Designing a nanobody against a Chloroflexota peptidase A2 domain-containing protein

Our target is a peptidase A2 domain-containing protein from Chloroflexota.

Here is its sequence: MGTFRVQIEVGDPQGERFLAVEALVDTGATNTTLPSPLLASLGVTPHTTTVFELADGRELELGVGRTWVRVNGLQEFTQVVFASEGTEPILGAVTLEEMGLAVDPVKRRLQPVRKYLM

And here is the starting nanobody, numbered sequentially along the chain: EVQLVESGGGLVQPGGSLRLSCAASGRTDSINIVGWFRQAPGKGRELVASIIVDTDSKYYPDSVEGRFTISRDNAKRMVYLQMNSLRAEDTAVYYCAAWVYSSGYRYKFYWGQGTQVTVSS

Predicted starting complex, target first:
Amino acid sequence: MGTFRVQIEVGDPQGERFLAVEALVDTGATNTTLPSPLLASLGVTPHTTTVFELADGRELELGVGRTWVRVNGLQEFTQVVFASEGTEPILGAVTLEEMGLAVDPVKRRLQPVRKYLM
Amino acid sequence: EVQLVESGGGLVQPGGSLRLSCAASGRTDSINIVGWFRQAPGKGRELVASIIVDTDSKYYPDSVEGRFTISRDNAKRMVYLQMNSLRAEDTAVYYCAAWVYSSGYRYKFYWGQGTQVTVSS
Repeated sequence: MGTFRVQIEVGDPQGERFLAVEALVDTGATNTTLPSPLLASLGVTPHTTTVFELADGRELELGVGRTWVRVNGLQEFTQVVFASEGTEPILGAVTLEEMGLAVDPVKRRLQPVRKYLM
Repeated sequence: EVQLVESGGGLVQPGGSLRLSCAASGRTDSINIVGWFRQAPGKGRELVASIIVDTDSKYYPDSVEGRFTISRDNAKRMVYLQMNSLRAEDTAVYYCAAWVYSSGYRYKFYWGQGTQVTVSS
């Protein structure tokens, strides 16, 4: 299954300022991941740090915070990981689930999921 | 492909003022957000002001709000930081930074070389 990009908007914590960015949709990534200087420029600060394990077994401690993300007319105050400045923006699985979105792998786009009563 | 050059740093007494300038050149039409960061010895880089190009929307952290003002002059491709009521804790290297789309929807930060600001009696 190939990856694809979508336009998202990343906001400040008050939801008053948004910056349009292209993000890679990657359901293999748990968390939405954004470059730390970008988040800082929007006034987003981490509230904690978390240790992430890389594919080669190395560990990386990164900041974690929350801010607004908009995609396809939906928005969510979602967890974001503060990555190095060279990192491509990634729209991760947690944010997609929070917004009720899934990947259409044939058309390479985001689509609403059916709602079932739990 | 974007070059940023800061100027205007120097030595100033507490309570004084300085104006930093950032000249941008190259492919500046792709800049989305411009900001000023500072780095004090033994500390990480911290944002002190930013401006979103499309909306002219500005942000300042609490540590400098009311004292620092970011502005820009698009015709001259300049970004400014007016720093008033300076304190010893404002001593740092100040960097101009820009967030830019690169080809293939890859994003890149461009950083200037930095200008030293020292607040001391």

The structures and binding changes we discuss are all computed, not measured, and reflect how a structure prediction model rates each variant's interface.

Our first candidate changes the binder's G to N at position 104 and F to Y at position 109, both in CDR3. Modelled with the target, it is seemingly a weaker binder. N104 only grazes target E22. Y109 keeps target P37 and E85 but trades L38 for P35, and the whole pose shifts. The added hydroxyl may suit that nonpolar patch poorly, or the loop may miss its flexible glycine.

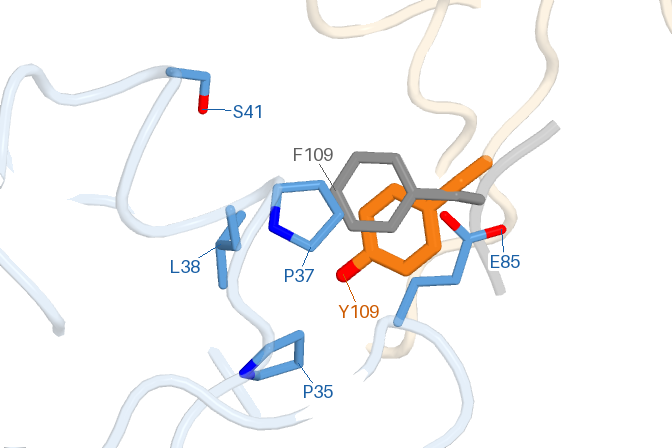
Here is F to Y at position 109, with the old side chain gray, the new one orange, and target P35, P37, L38 and E85 blue. Only one of the repeated predictions is pictured each time, with dashes for its possible hydrogen bonds; the text counts only contacts that most of the models share.

Back on the starting design, we try I to Q at position 33 in CDR1 and Y to K at position 105 in CDR3. The predicted verdict is greatly reduced binding. Originally, I33 rests on target S41, and Y105 on target R5 and E22. The candidate has no reliable pose, so we can only suspect that flexible polar side chains fail to reproduce that packing.

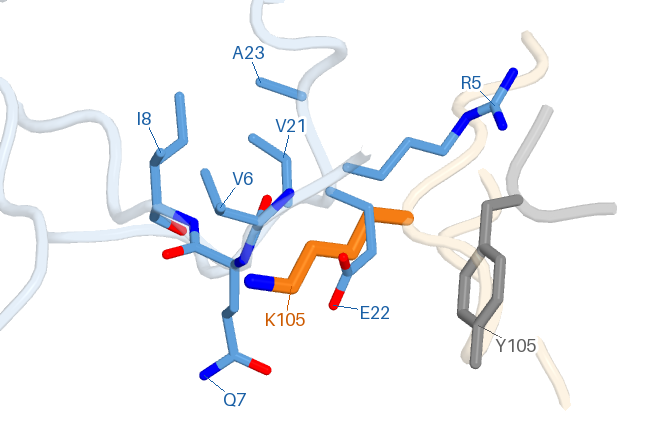
Y to K at position 105 is overlaid on the earlier pose, beside target R5, Q7 and E22.

Changing Y to K at position 105, Y to H at position 107 and F to L at position 109 is predicted to weaken binding. K105 hardly reaches target E22, despite their opposite charges. H107 keeps target P89 but loses V21 and E22, including a hydrogen bond to the E22 backbone, and L109 lets go of target L38. New contacts from binder Y101 apparently cannot compensate.

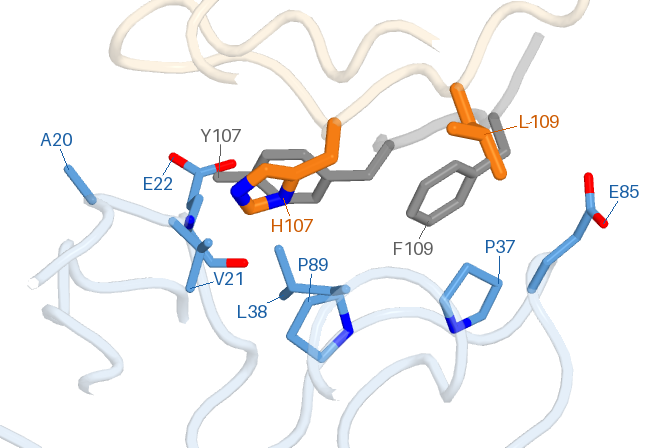
Y to H at position 107 and F to L at position 109 appear with target V21, E22, P37 and P89.

With S to E at position 50, G to S at position 104 and Y to F at position 105, the binder is expected to hold the target far less avidly. In CDR2, the small S50 hydrogen bonds to the backbone of target S41, where glutamate might be crowded. With no dependable pose and two accompanying replacements, that remains a guess.

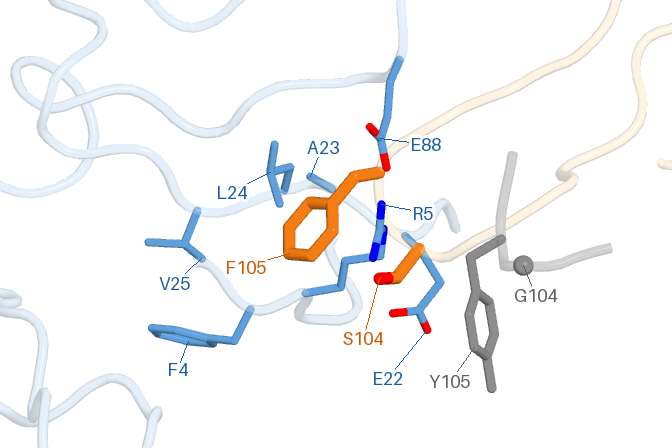
Y to F at position 105 and G to S at position 104 are superimposed on the earlier pose, near target R5 and E22.

As a result of N to A at position 32 and R to A at position 106, predicted affinity is essentially neither gained nor lost. N32 in CDR1 only brushes target L19 and A20, and R106 in CDR3 has no steady partner. The alanines just skim target L19 and E22, so there seems to be little at stake in this pose. We keep the starting design.

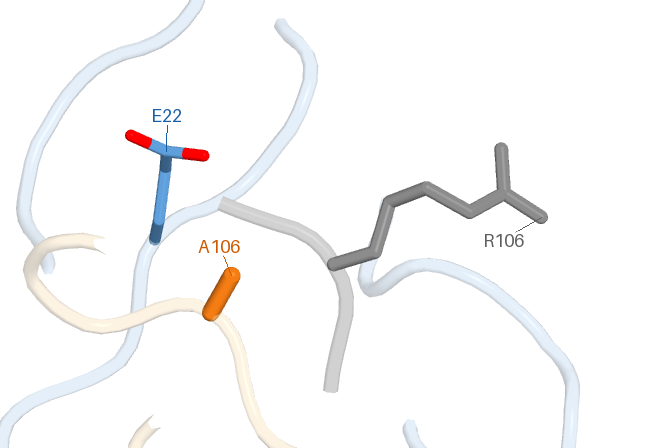
R to A at position 106 is shown with target E22.

The next candidate has K to L at position 58, Y to W at position 107 and F to N at position 109, and it is modelled as a much weaker binder. K58 in CDR2 scarcely meets target R17, whereas the two original rings cover target V21, P89, P37 and L38. No clear pose emerges, but enlarging one ring and removing the other could spoil that fit.

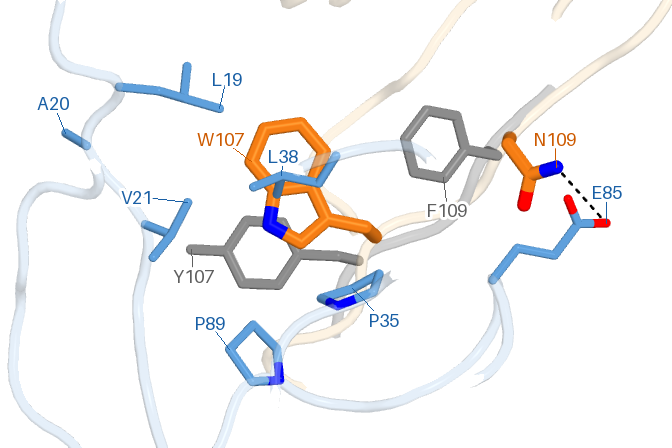
Y to W at position 107 and F to N at position 109 appear among target V21, L38, E85 and P89.

For S to G at position 57, Y to D at position 101 and F to R at position 109, the computed verdict is sharply reduced binding. The starting S57 leans on target R17, and Y101 lies lightly along target A20 to E22. The new contacts are uncertain. Perhaps aspartate is repelled by target E22, or arginine is ill suited to target P37 and L38.

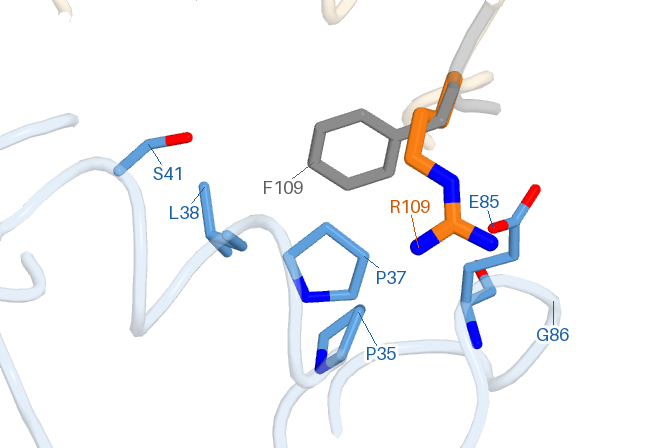
F to R at position 109 is laid onto the earlier pose, with target P37, L38 and E85.

Replacing S with R at position 50, K with D at position 58 and F with I at position 109 greatly weakens predicted binding. The model cannot settle on a placement. Arginine may be too large for serine's spot against target S41, though the charge reversal near target R17 and the branched side chain near target P37 could also matter.

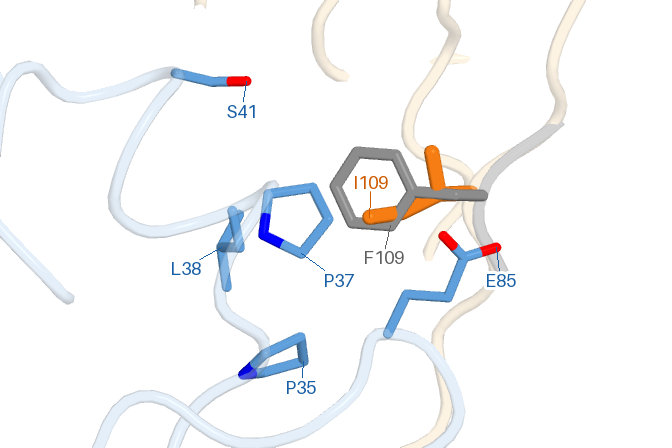
F to I at position 109 is set on the earlier pose, near target P37, L38 and E85.

With K to S at position 58, Y to S at position 107 and F to N at position 109, the model suggests a far less avid binder. There is no trustworthy pose to inspect. Still, small polar side chains would plausibly leave target V21, P37 and L38 without the cover the two rings provide.

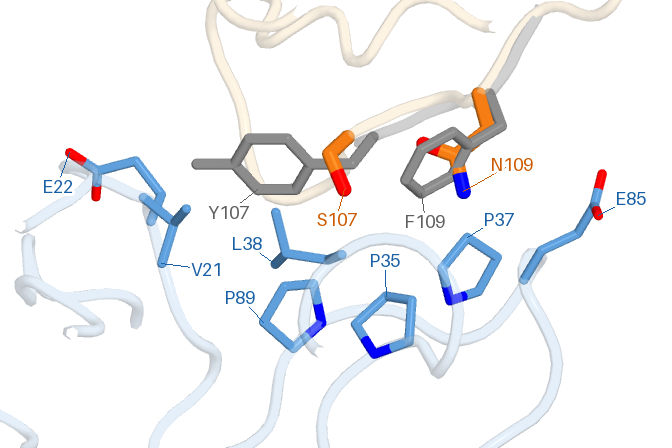
Y to S at position 107 and F to N at position 109 are overlaid on the earlier pose, by target V21, P37, L38 and P89.

After W to M at position 99, Y to D at position 105 and F to N at position 109, a great deal of predicted affinity is lost. W99 in CDR3 normally sits against target L19, P35 and L38. This candidate strips out three interface rings and puts an acid where Y105 meets target E22. Either could hurt, but the pose is too uncertain to tell.

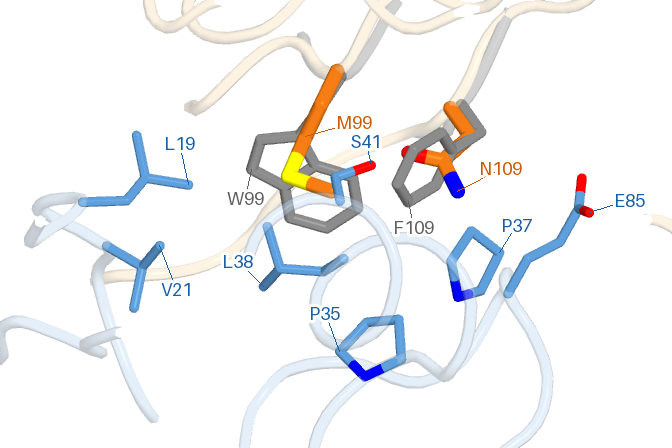
W to M at position 99 and F to N at position 109 are placed on the earlier pose, with target L19, P35, P37 and L38.

Now take N to A at position 32 with I to L at position 33. In the modelled complex, this candidate is seemingly a stronger binder. L33 keeps isoleucine's contact with target S41 and also reaches target L19, which A32 merely brushes. Binder I52 joins it there, S50 gains a hydrogen bond to target R17, and Y101 settles on target A20. Leucine branches farther from the backbone, which may help it reach, although it is never tested alone. Both replacements go forward in the best design so far.

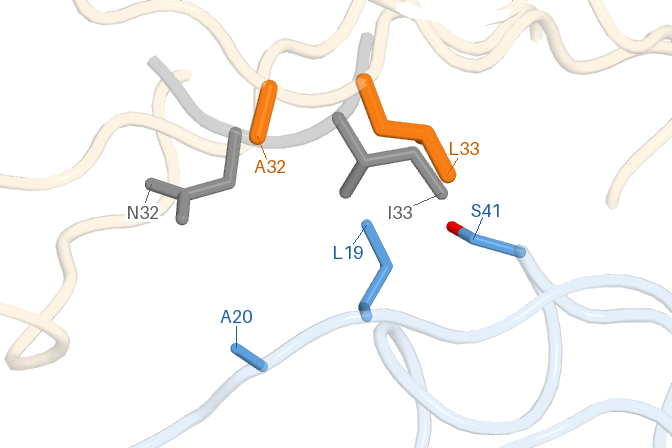
I to L at position 33 and N to A at position 32 appear with target L19, A20 and S41.

On that design, the predicted verdict for S to T at position 50 and Y to F at position 101 is reduced binding. T50 still bonds to the backbone of target S41 but loses the hydrogen bond to target R17. F101 spreads over target Q7, A20, V21 and E22, yet lacks the hydroxyl and loses the bond to the A20 backbone. Binder Y105 and R106 also slip off target E22. Broader packing by one ring does not seem to repay these losses.

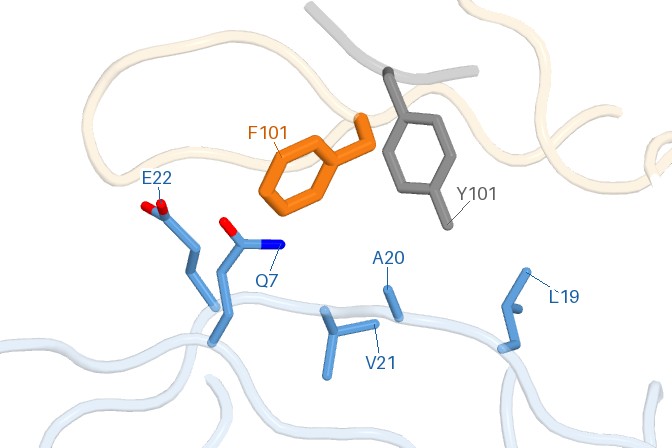
Y to F at position 101 is shown beside target Q7, A20, V21 and E22.

Pairing S to T at position 50 with F to R at position 109 is predicted to weaken binding severely. No reliable pose remains. F109 had been lying on target P37 and E85, and you might expect arginine to like that glutamate. But the previous candidate carries T50 with a milder loss, which points suspicion at the arginine.

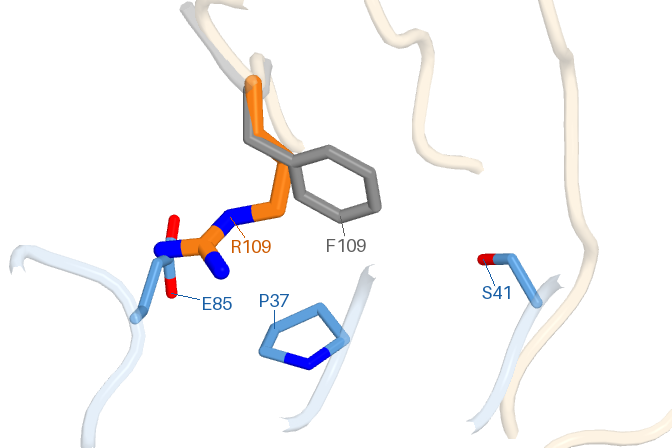
F to R at position 109 is superimposed on the earlier pose, near target P37, S41 and E85.

With K to T at position 58, W to F at position 99 and F to L at position 109, the binder may well, by prediction, hold the target more avidly. Where W99 touches target V21 and L38, the smaller F99 meets target P37, L38 and S41. L109 retains target P37 and E85, and T58, like lysine, only grazes target R17. Framework F37 gains target P37 and binder Y107 gains target L38, while binder L33 and I52 leave target L19. Smaller hydrophobic side chains may let the target's helix nestle in better, though we cannot credit any one replacement. All three enter the best design so far.

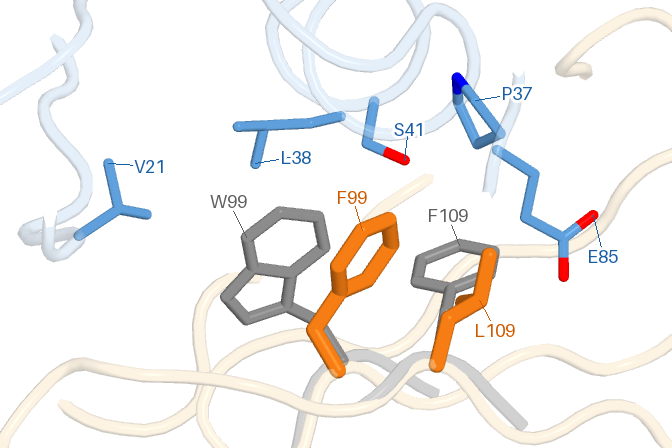
W to F at position 99 and F to L at position 109 appear with target P37, L38, S41 and E85.

As a result of D to S at position 54 in CDR2 and Y to G at position 105, computed affinity is lost. Position 54 has no steady contact either way. Y105, however, now lies across target Q7, A20, V21 and E22 and makes a backbone-to-backbone hydrogen bond with E22. Glycine keeps almost none of this, and binder R106 loses its salt bridge to target E22. The missing ring is the likelier cause.

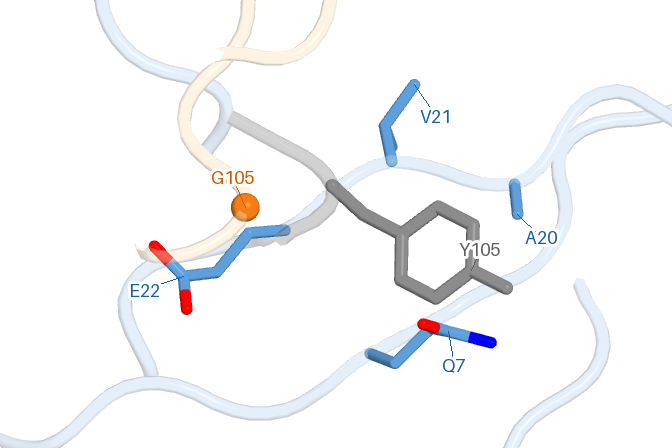
Y to G at position 105 is shown with target Q7, A20, V21 and E22.

The candidate with S to P at position 50 and S to T at position 57 is modelled as a far weaker binder. Both serines hydrogen bond to target R17, and S50 also bonds to the backbone of target S41. P50 hardly meets S41, and T57 simply rests against R17. Losing this polar network probably matters, and proline may also distort the binder's strand.

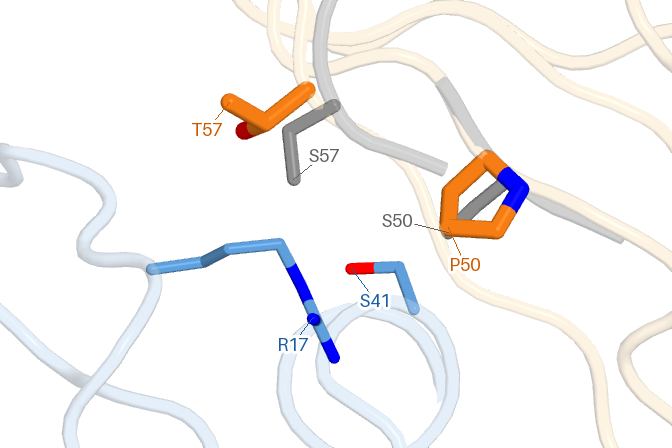
S to P at position 50 and S to T at position 57 appear beside target R17 and S41.

For F to Y at position 99 and Y to G at position 105, the model's verdict is reduced binding. Y99 keeps target L38 but loses P37 and S41, while G105 again gives up the strand around target E22. Since the other candidate with G105 also falls back, we cannot say how much the new hydroxyl costs.

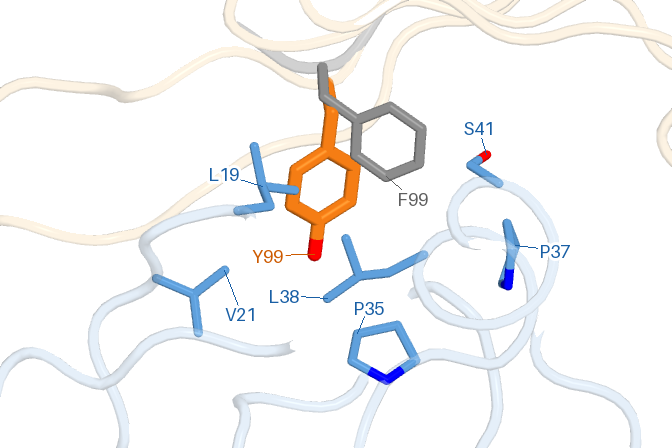
F to Y at position 99 is shown among target P37, L38 and S41.

Changing Y to R at position 59, Y to R at position 101 and Y to P at position 105 greatly weakens modelled binding. R59 in CDR2 loses its firm contact with target G43, R101 loses the hydrogen bond to target A20, and P105 has no steady partner. Proline cannot donate a backbone hydrogen bond, and R59 brings positive charge near target R17, so several causes are plausible.

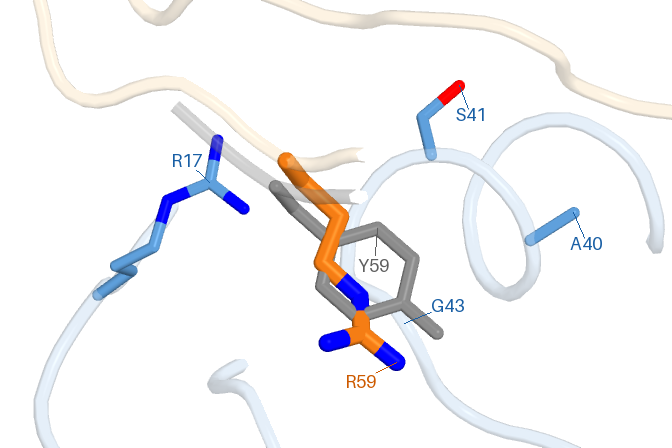
Y to R at position 59 appears with target R17, S41 and G43.

With Y to R at position 101, R to A at position 106 and L to F at position 109, the binder is expected to bind less avidly. R101 keeps the hydrogen bond to target A20 but loses the packing, and A106 gives up the salt bridge to target E22. F109 trades target E85 for L38, while binder F99 moves off target P37 and S41. Removing R106 looked harmless earlier, when it had no partner, so its value may depend on the surrounding design.

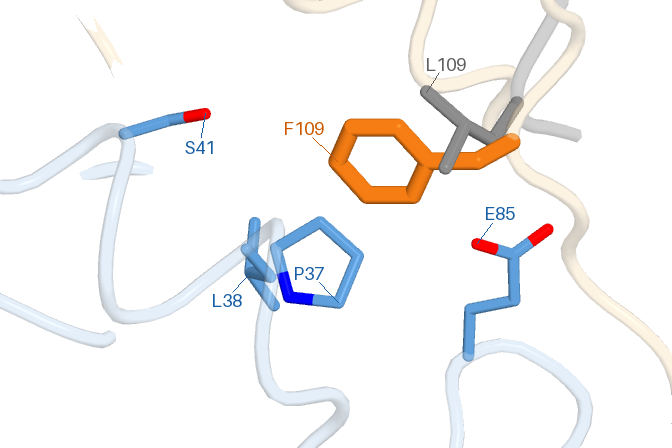
L to F at position 109 is shown with target P37, L38, S41 and E85.

The best design overall, then, combines N to A at position 32, I to L at position 33, K to T at position 58, W to F at position 99 and F to L at position 109. It is predicted to bind far better than the start, with a confidently modelled interface.

Here is its sequence: EVQLVESGGGLVQPGGSLRLSCAASGRTDSIALVGWFRQAPGKGRELVASIIVDTDSTYYPDSVEGRFTISRDNAKRMVYLQMNSLRAEDTAVYYCAAFVYSSGYRYKLYWGQGTQVTVSS

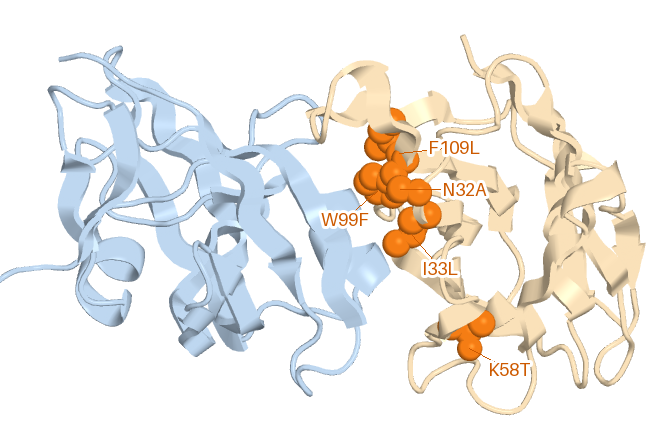
The whole final complex shows the target in pale blue and the binder in pale orange, with side chains that differ from the start as orange spheres.

So what does this target want? Around its helix at P37, L38, A40 and S41, the predictions favor hydrophobic side chains. The binder supplies L33, F99, Y107 and L109, backed by framework F37 and L47, while W111 hydrogen bonds to target E85 nearby. At target R17 and S41, they favor small hydrogen-bonding side chains, the binder's S50 and S57, flanked by I52 and Y59. Along the target strand from A20 to E22, they favor tyrosines at binder positions 101, 105 and 107, with R106 pairing with target E22.

The predictions argue against bulk, charge or proline at binder position 50, polar or charged residues at 109, and removal of the CDR3 tyrosines. Because the replacements always come in groups, these are patterns across candidates, and they point toward modest changes in hydrophobic shape that keep the hydrogen bonds to the target in place.